## Starting design

The target was the flagellar protein FlgN from Bacteria, a chaperone that helps export flagellar hook-associated proteins.

Target sequence: MSIFKLDMSLQTVKKAYEKEVVLLEDLCLCLEQERQCLITGQIRDLWPLKDKKEQIYKEIKTQQEIIQRNLEGTEGSLGKGGPGELEPLRKKIRRLSLEIGTRNSENMRIVRDALDFIDGLIGVIASSESEAGAYGKDNQVSSHPRILYKEA

The binder was a 66-residue minibinder.

Starting sequence: MDPEDYTGVFKNLRELKEELEEALEEGDEEAIKEIKEILEDNREVVSALFEDYEAFDKGKYIKYFN

Co-folded model of the target and the binder:
């Protein structure tokens, strides 16, 4: 492998790391926006954010594949990152990835708890149906609006 | 106060729970059916979101987590 070809590979990796940093920052922002939607109860706004996250993730995978492909010939003692000039970028990527994991876990907890709440209410209805197979009275419901109506 | 006490998703669920409790006490079968449909529709959405967050947590989207 020529020195010229190796230098081009390392410049390609540097650009891919730089792009990945921007994408990870965008992903952190999406997760915070999702958290705000959960806090405010704005379920409709979650769909565009989910789509945006999926697109960001695809772009991150592309950059990671570029990095992996171009680092195969540079298995130095610095591990997967190659020369020391790339280390600040790798360090920032690791920090952002940990933050993304934290934000994702927080949102997952909220959604799991909401799912448990919903399942609890469905279970109450199921128990009522099992006990009350014979009590069927006509409707006396108030006209309260639906609170968690799906708006996808 | 716990932030979860003021989260809009749970406020909406607590209001729906109160409506269900009233419908059950009154024996209002049509209201119970409507509330069940709302819960099942929301369960579908919330379950899909949970699966997405779970895939993220398992490193499907970000290799550096795992």
């Amino acid at each position: 492998m020529s020195i010229f070809k190796l230098d081009m590979s390392l410049q390609t990796v540097k650009k891919a790391y730089e792009k990945e940093v921007v994408l990870l920052e965008d992903l952190c922002l999406c997760l915070e926006q999702e958290r705000q939607c959960l806090i405010t109860g704005q379920i409709r706004d979650l769909w565009p954010l989910k789509d945006k996250k999926e697109q960001i993730y695809k772009e991150i995978k592309t950059q990671q594949e570029i990095i992996q492909r171009n680092l195969e010939g540079t298995e130095g003692s610095l591990g997967k990152g190659g020369p020391g000039e790339l280390e600040p970028l790798r360090k920032k990527i690791r920090r952002l990835s940990l933050e993304i994991g934290t934000r994702n876990s927080e949102n997952m907890r909220i959604v799991r708890d909401a799912l448990d709440f919903i399942d609890g209410l469905i279970g109450v209805i199921a128990s009522s149906e099992s006990e009350a197979g014979a009590y069927g009275k006509d409707n006396q419901v108030s006209s309260h609006p639906r609170i968690l109506y799906k708006e996808a | 106060m716990d932030p979860e006490d003021y989260t809009g998703v749970f406020k909406n669920l607590r209001e729906l729970k109160e409506e269900l409790e009233e419908a059950l006490e009154e024996g209002d079968e049509e209201a119970i059916k409507e509330i069940k449909e709302i819960l099942e529709d929301n369960r579908e959405v919330v379950s899909a979101l949970f699966e997405d967050y779970e895939a993220f947590d398992k490193g499907k989207y970000i290799k550096y987590f795992n």

Every structure and every ranking here was computed, none measured, so whether any design truly binds is unknown.

In the starting model, two binder helices lay against the target's helices. Binder L13, K17 and L20 on helix 1 met target residues A114 to I125. On helix 2, binder K36 and R43 formed salt bridges with target E129 and D119, and binder Y53 hydrogen-bonded to target E34. The C-terminal loop ran past target Y57. This design was the first incumbent.

## Mutant 1: R14M, F50I, K63H

R14M lay on helix 1, F50I on helix 2 and K63H in the C-terminal loop. The predicted effect was neutral, and the incumbent stayed. M14 still packed against target F117, and H63 touched the target as little as K63 had. I50 gave up target M108, kept R112 and gained V111 and L115. One set of largely hydrophobic contacts replaced another, which may be why little changed.

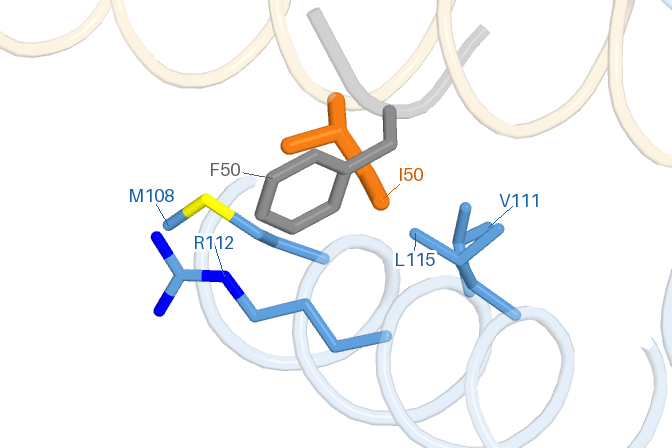
Close-up of F50I with target residues M108, V111, R112 and L115 in blue, the old side chain in gray and the new one in orange. Each close-up shows one of several predicted models, with close polar atoms joined by dashes; a bond that most other predictions lack is treated as absent in the text.

## Mutant 2: P3E, E29I, F50I

P3E sat in the N-terminal loop; E29I and F50I were on helix 2. This mutant came out plainly ahead in the prediction and became the incumbent. E3 formed a salt bridge with target R35, where P3 had no steady contact, and I50 again packed on target V111, R112 and L115. I29 touched nothing steadily. The pose also shifted, bringing binder E54 into a salt bridge with target R112. The new charge pairs probably helped, but the three changes cannot be separated.

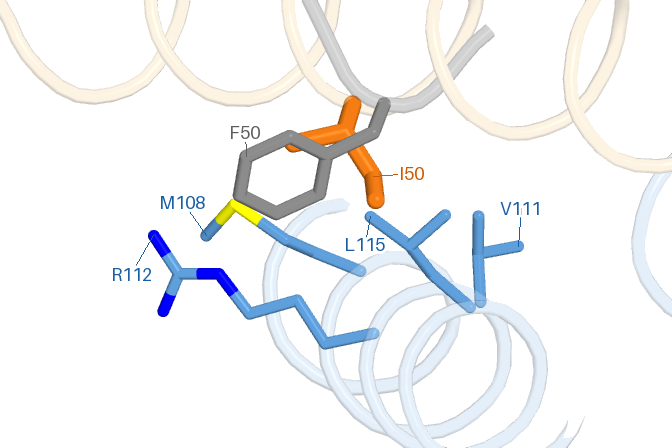
Close-up of F50I, made alongside P3E and E29I, with target residues M108, V111, R112 and L115.

## Mutant 3: I32L, A48S, K63S

I32L and A48S were helix 2 changes, and K63S was in the C-terminal loop. The predicted effect was negative, so the incumbent stood. A48 had packed on target W47 and K50; S48 only grazed W47. L32 likewise lost most of its hold on target I125. Serine's polarity may suit the tryptophan surface less well than alanine, though the pose moved too.

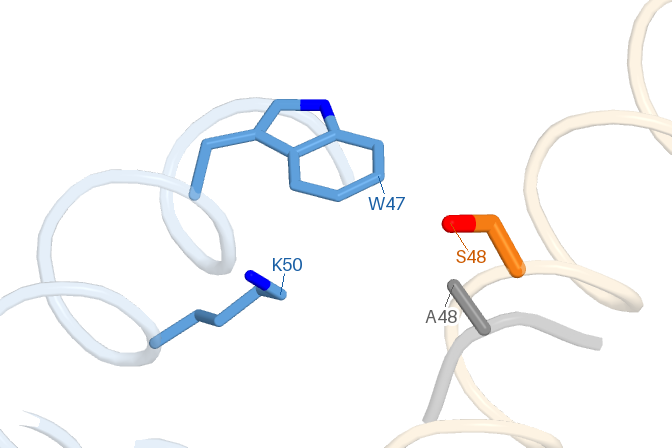
Close-up of A48S with target residues W47 and K50.

## Mutant 4: E4F, K36Y, R43E

E4F was in the N-terminal loop, K36Y and R43E on helix 2. Together they came out behind in the prediction and were not kept. R43 had paired with target D119; E43 placed a negative charge near that same aspartate. Y36 still packed on target I125 but lost the salt bridge to E129. F4 found no steady contact. Repulsion at D119 is a likely part of the cost.

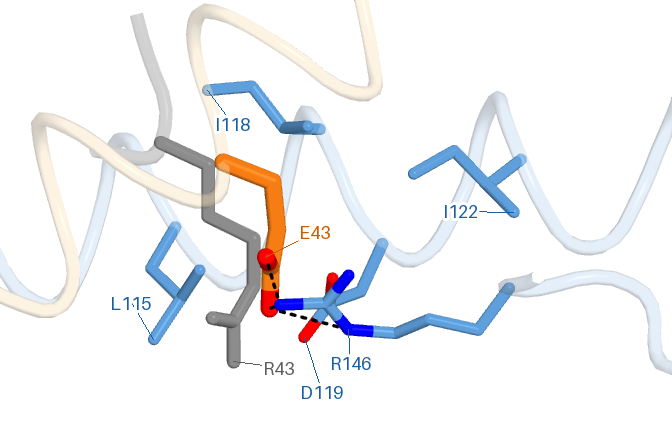
Close-up of R43E with target residues L115, I118, D119, I122 and R146.

## Mutant 5: L49K, Y53F, K63L

L49K and Y53F changed helix 2, and K63L the C-terminal loop. The predicted effect was strongly negative; the incumbent was retained. F53 kept much of the packing and the backbone hydrogen bond to target N104, but lost the hydrogen bond to E34. K49 still packed on target L46 but no longer on K50. Phenylalanine has no hydroxyl to replace tyrosine's polar contact, a probable contributor that the mixed changes leave unproven.

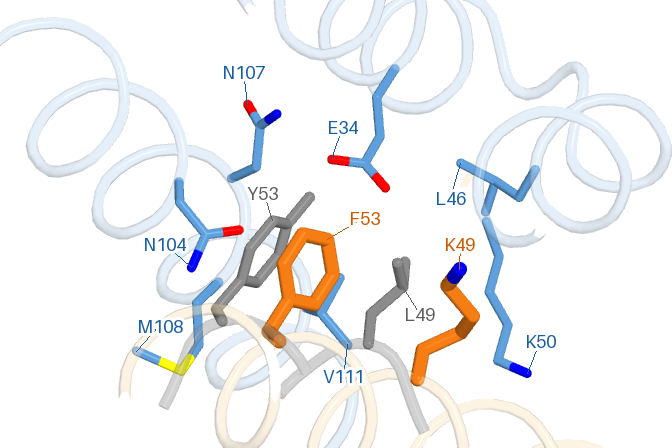
Close-up of Y53F and L49K with target residues E34, L46, K50, N104, N107, M108 and V111.

## Mutant 6: L20V, E34Q, Y61E

L20V was on helix 1, E34Q on helix 2 and Y61E in the C-terminal loop. This mutant fell behind the incumbent in the prediction and was dropped. V20 kept target I125 but lost L121 and V124, plausibly because valine is smaller than leucine. Q34, like E34, made no steady contact, and E61 still packed on target Y57.

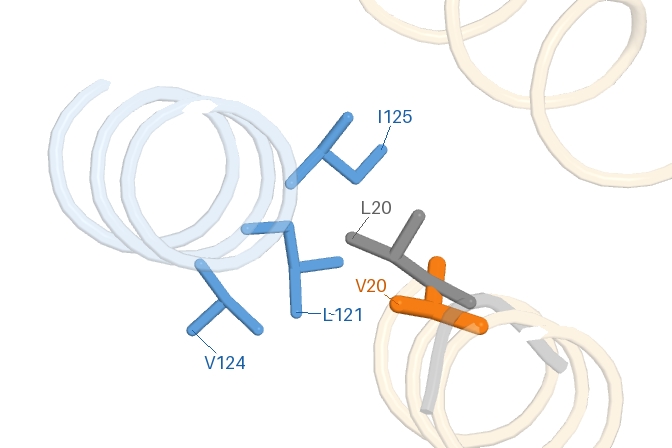
Close-up of L20V with target residues L121, V124 and I125.

## Mutant 7: F10M, A48W, Y61M

F10M was on helix 1, A48W on helix 2 and Y61M in the C-terminal loop. The mutant came out far behind in the prediction, leaving the incumbent in place. M10 left target D113 and A114 for F117. W48 held target W47 but not K50, and neighboring L49 lost K50 as well; tryptophan's bulk may have crowded this spot. M61 kept target Y57 and added I60, so its contacts do not account for the drop.

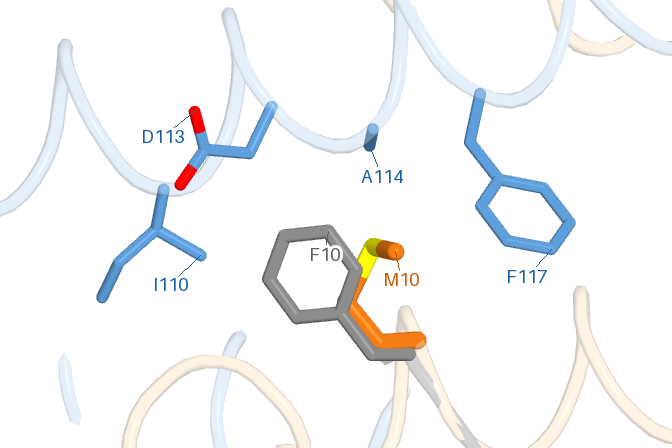
Close-up of F10M with target residues I110, D113, A114 and F117.

## Mutant 8: V9I, V46I, D57A

V9I was near the start of helix 1; V46I and D57A were on helix 2. The predicted effect was negative, and the incumbent remained. I9 lost its backbone hydrogen bond with target L38, keeping I43 and adding A114. I46 packed just as V46 had, on target V111 and L115. A57 lost target M108, as might be expected of a smaller side chain. A new salt bridge from binder E19 to target R146 did not make up the difference.

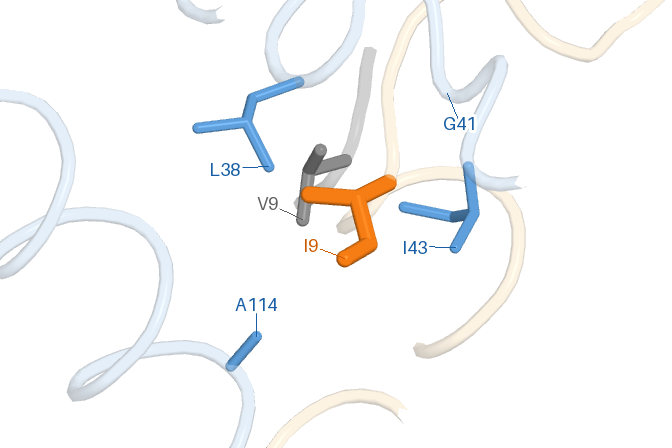
Close-up of V9I with target residues L38, G41, I43 and A114.

## Mutant 9: G8H, L13K, L49F

G8H and L13K were on helix 1, L49F on helix 2. This combination also came out behind in the prediction, and the incumbent was unchanged. H8 lost the backbone hydrogen bond with target I39, and K13 kept target F117 but not A114 or I118. F49 actually gained target W47. A charged lysine probably fitted poorly among those hydrophobic residues.

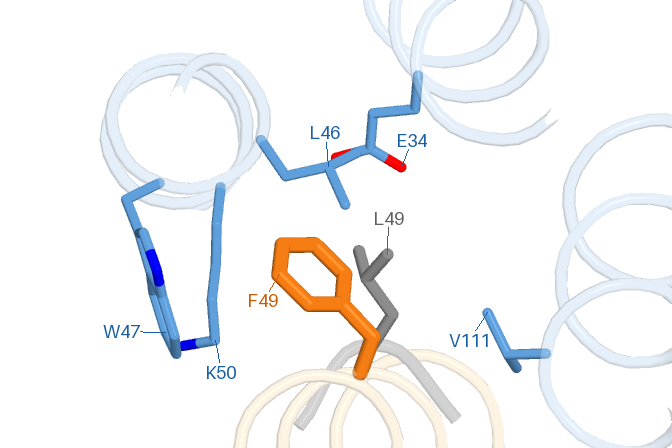
Close-up of L49F with target residues E34, L46, W47, K50 and V111.

## Mutant 10: L13F, K36I, V45E

L13F changed helix 1; K36I and V45E changed helix 2. The predicted effect was strongly negative, so the incumbent was kept. F13 packed on the same target residues as L13: A114, F117 and I118. I36 held target I125 but lost the salt bridge to E129, and E45 lost W47. The missing positive charge opposite E129 is one plausible cost; nothing in F13's contacts explains the result.

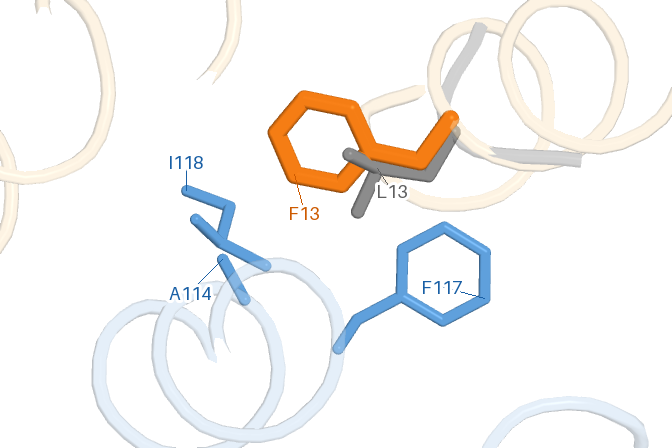
Close-up of L13F with target residues A114, F117 and I118.

## Mutant 11: S47M, I50Q, Y53V

All three changes, S47M, I50Q and Y53V, fell on helix 2. The mutant came out far behind in the prediction and was set aside. V53 kept the backbone hydrogen bond to target N104 but lost the one to E34, along with packing on E34, N107 and V111. Q50 retained only target V111. M47 did gain L115. Valine is too small and nonpolar to stand in for tyrosine, which probably mattered.

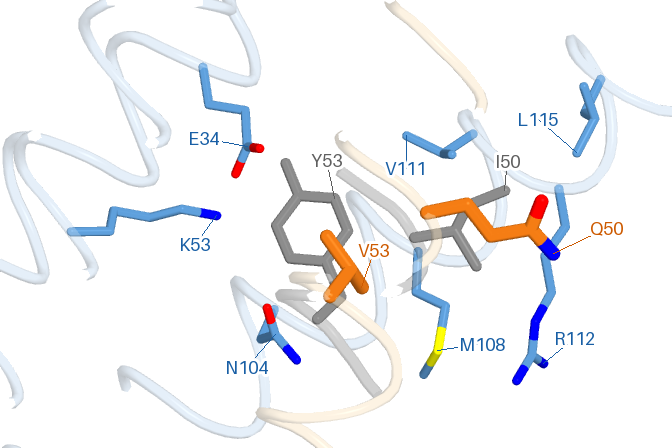
Close-up of Y53V and I50Q with target residues E34, K53, N104, M108, V111, R112 and L115.

## Mutant 12: F10Y, E37M, F56Y

F10Y was on helix 1, E37M and F56Y on helix 2. The prediction put this mutant level with the incumbent, which stayed. Y10 kept target D113 and A114, and its side chain hydrogen-bonded to the backbone of I110. Y56 packed on target Y57, I100 and N104 as before, and M37 touched nothing steadily. Both tyrosines preserved an aromatic ring, which may explain the tolerance; why the added hydrogen bond brought no gain is unclear.

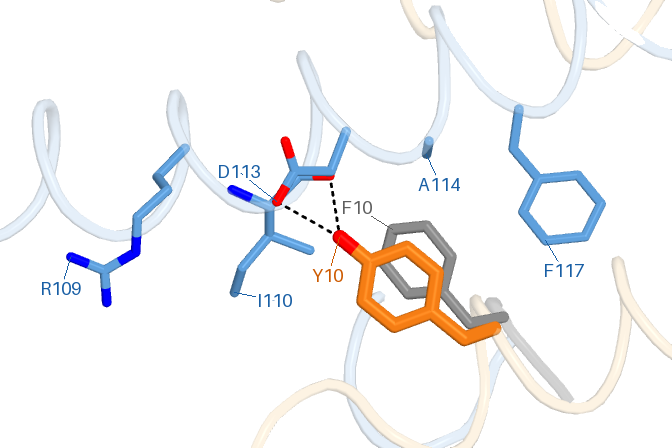
Close-up of F10Y with target residues R109, I110, D113, A114 and F117.

## Mutant 13: L13A, K36R, E54W

L13A was on helix 1, K36R and E54W on helix 2. The predicted effect was negative, and the incumbent held. A13 reached only target F117, probably because alanine is so small. W54 gave up the salt bridge to target R112. R36 preserved both the packing on target I125 and the salt bridge to E129. The pose shifted, and the backbone hydrogen bonds from binder G8 and V9 disappeared.

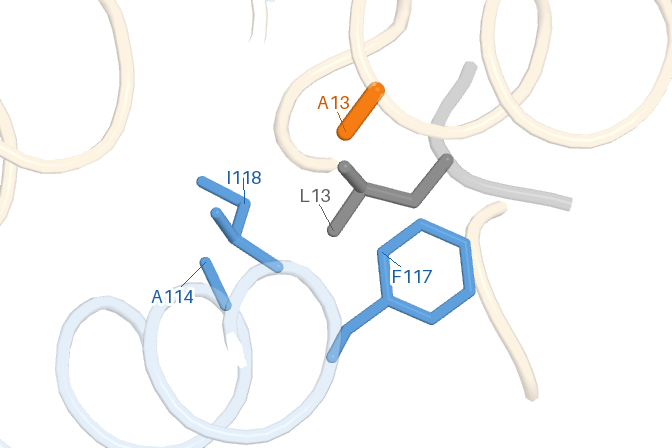
Close-up of L13A with target residues A114, F117 and I118.

## Mutant 14: L39I, S47N, D57E

L39I, S47N and D57E were all on helix 2. They made no real difference in the prediction, and the incumbent stayed. I39 kept target L121 and I122 but lost I118. N47 barely met target L115, as S47 had, and E57 still packed on M108. Each replacement resembled the original in polarity or charge, a likely reason for the small effect.

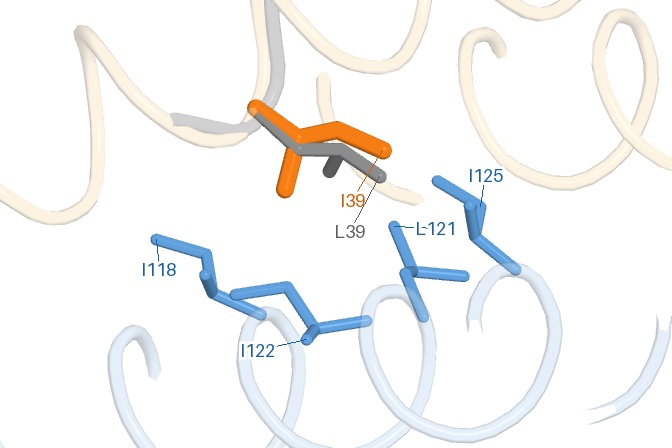
Close-up of L39I with target residues I118, L121, I122 and I125.

## Mutant 15: L13M, F56Q, Y61E

L13M was on helix 1, F56Q on helix 2 and Y61E in the C-terminal loop. The mutant came out behind in the prediction, so the incumbent survived. M13 lost target A114. Q56 gained hydrogen bonds to target Y57 and N104 but lost packing on I100 and N104, and E61 only brushed Y57. Polar glutamine may have been a poor trade for a hydrophobic side chain here.

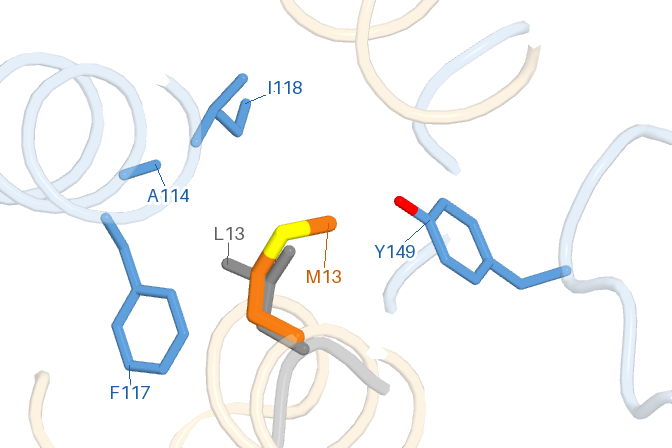
Close-up of L13M with target residues A114, F117, I118 and Y149.

## Mutant 16: E4F, F56L, Y61K

E4F was in the N-terminal loop, F56L on helix 2 and Y61K in the C-terminal loop. The predicted effect was positive, and this mutant became the incumbent. F4 now packed on target I110. L56 kept target Y57 and N104 but lost I100. K61 still packed on target Y57 and added a salt bridge to E54, an opposite-charge pairing that probably helped, though its share cannot be isolated.

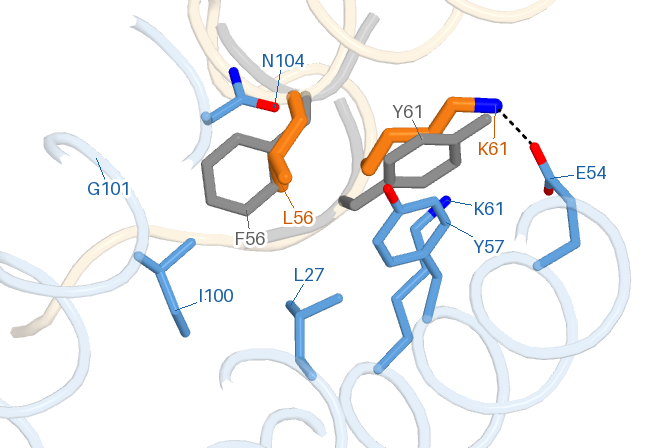
Close-up of F56L and Y61K with target residues L27, E54, Y57, K61, I100, G101 and N104.

## Final design

The last incumbent was the best design overall, ranked far ahead of the start in the prediction. It carried P3E, E4F, E29I, F50I, F56L and Y61K.

Final sequence: MDEFDYTGVFKNLRELKEELEEALEEGDIEAIKEIKEILEDNREVVSALIEDYEALDKGKKIKYFN

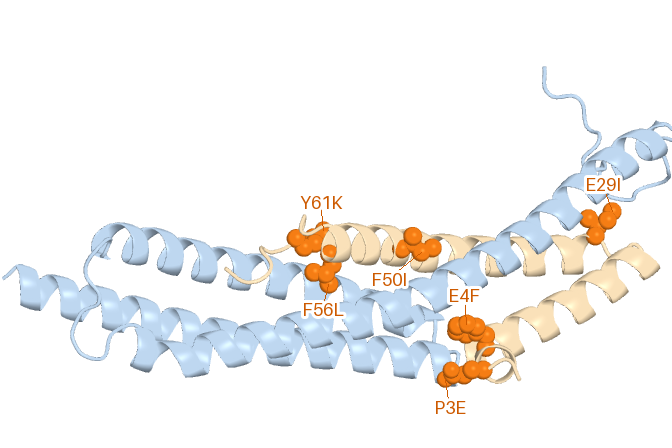
The whole final complex, with the target in pale blue, the binder in pale orange and the side chains that differ from the start as orange spheres.

## What this target wants from a binder

The predictions favored a hydrophobic helix 1 face against target A114, F117, I118 and L121. Leucine at binder positions 13 and 20 served there; every replacement tried at 13 sat in a mutant that fell behind, whether smaller, charged or aromatic. Position 10 seemed to want an aromatic ring.

On helix 2, tyrosine at 53 looked most valuable: both mutants lacking it fell far behind, though other changes came with them. Positive charge suited positions 36 and 43, facing target E129 and D119, and acidic residues there are best avoided at 43. Isoleucine at 50 was well supported, while glutamine was not. Position 48 favored small, nonpolar alanine over serine or tryptophan. Position 56 accepted phenylalanine, tyrosine or leucine, but glutamine appeared only in a losing mutant.

At the edges, the predictions favored glutamate at 3 to meet target R35 and lysine at 61 to meet target E54; glutamate at 61 twice accompanied a decline. Phenylalanine at 4 remains uncertain, having appeared in one mutant that lost ground and one that gained it. Because changes always came in threes, these are leanings rather than proofs.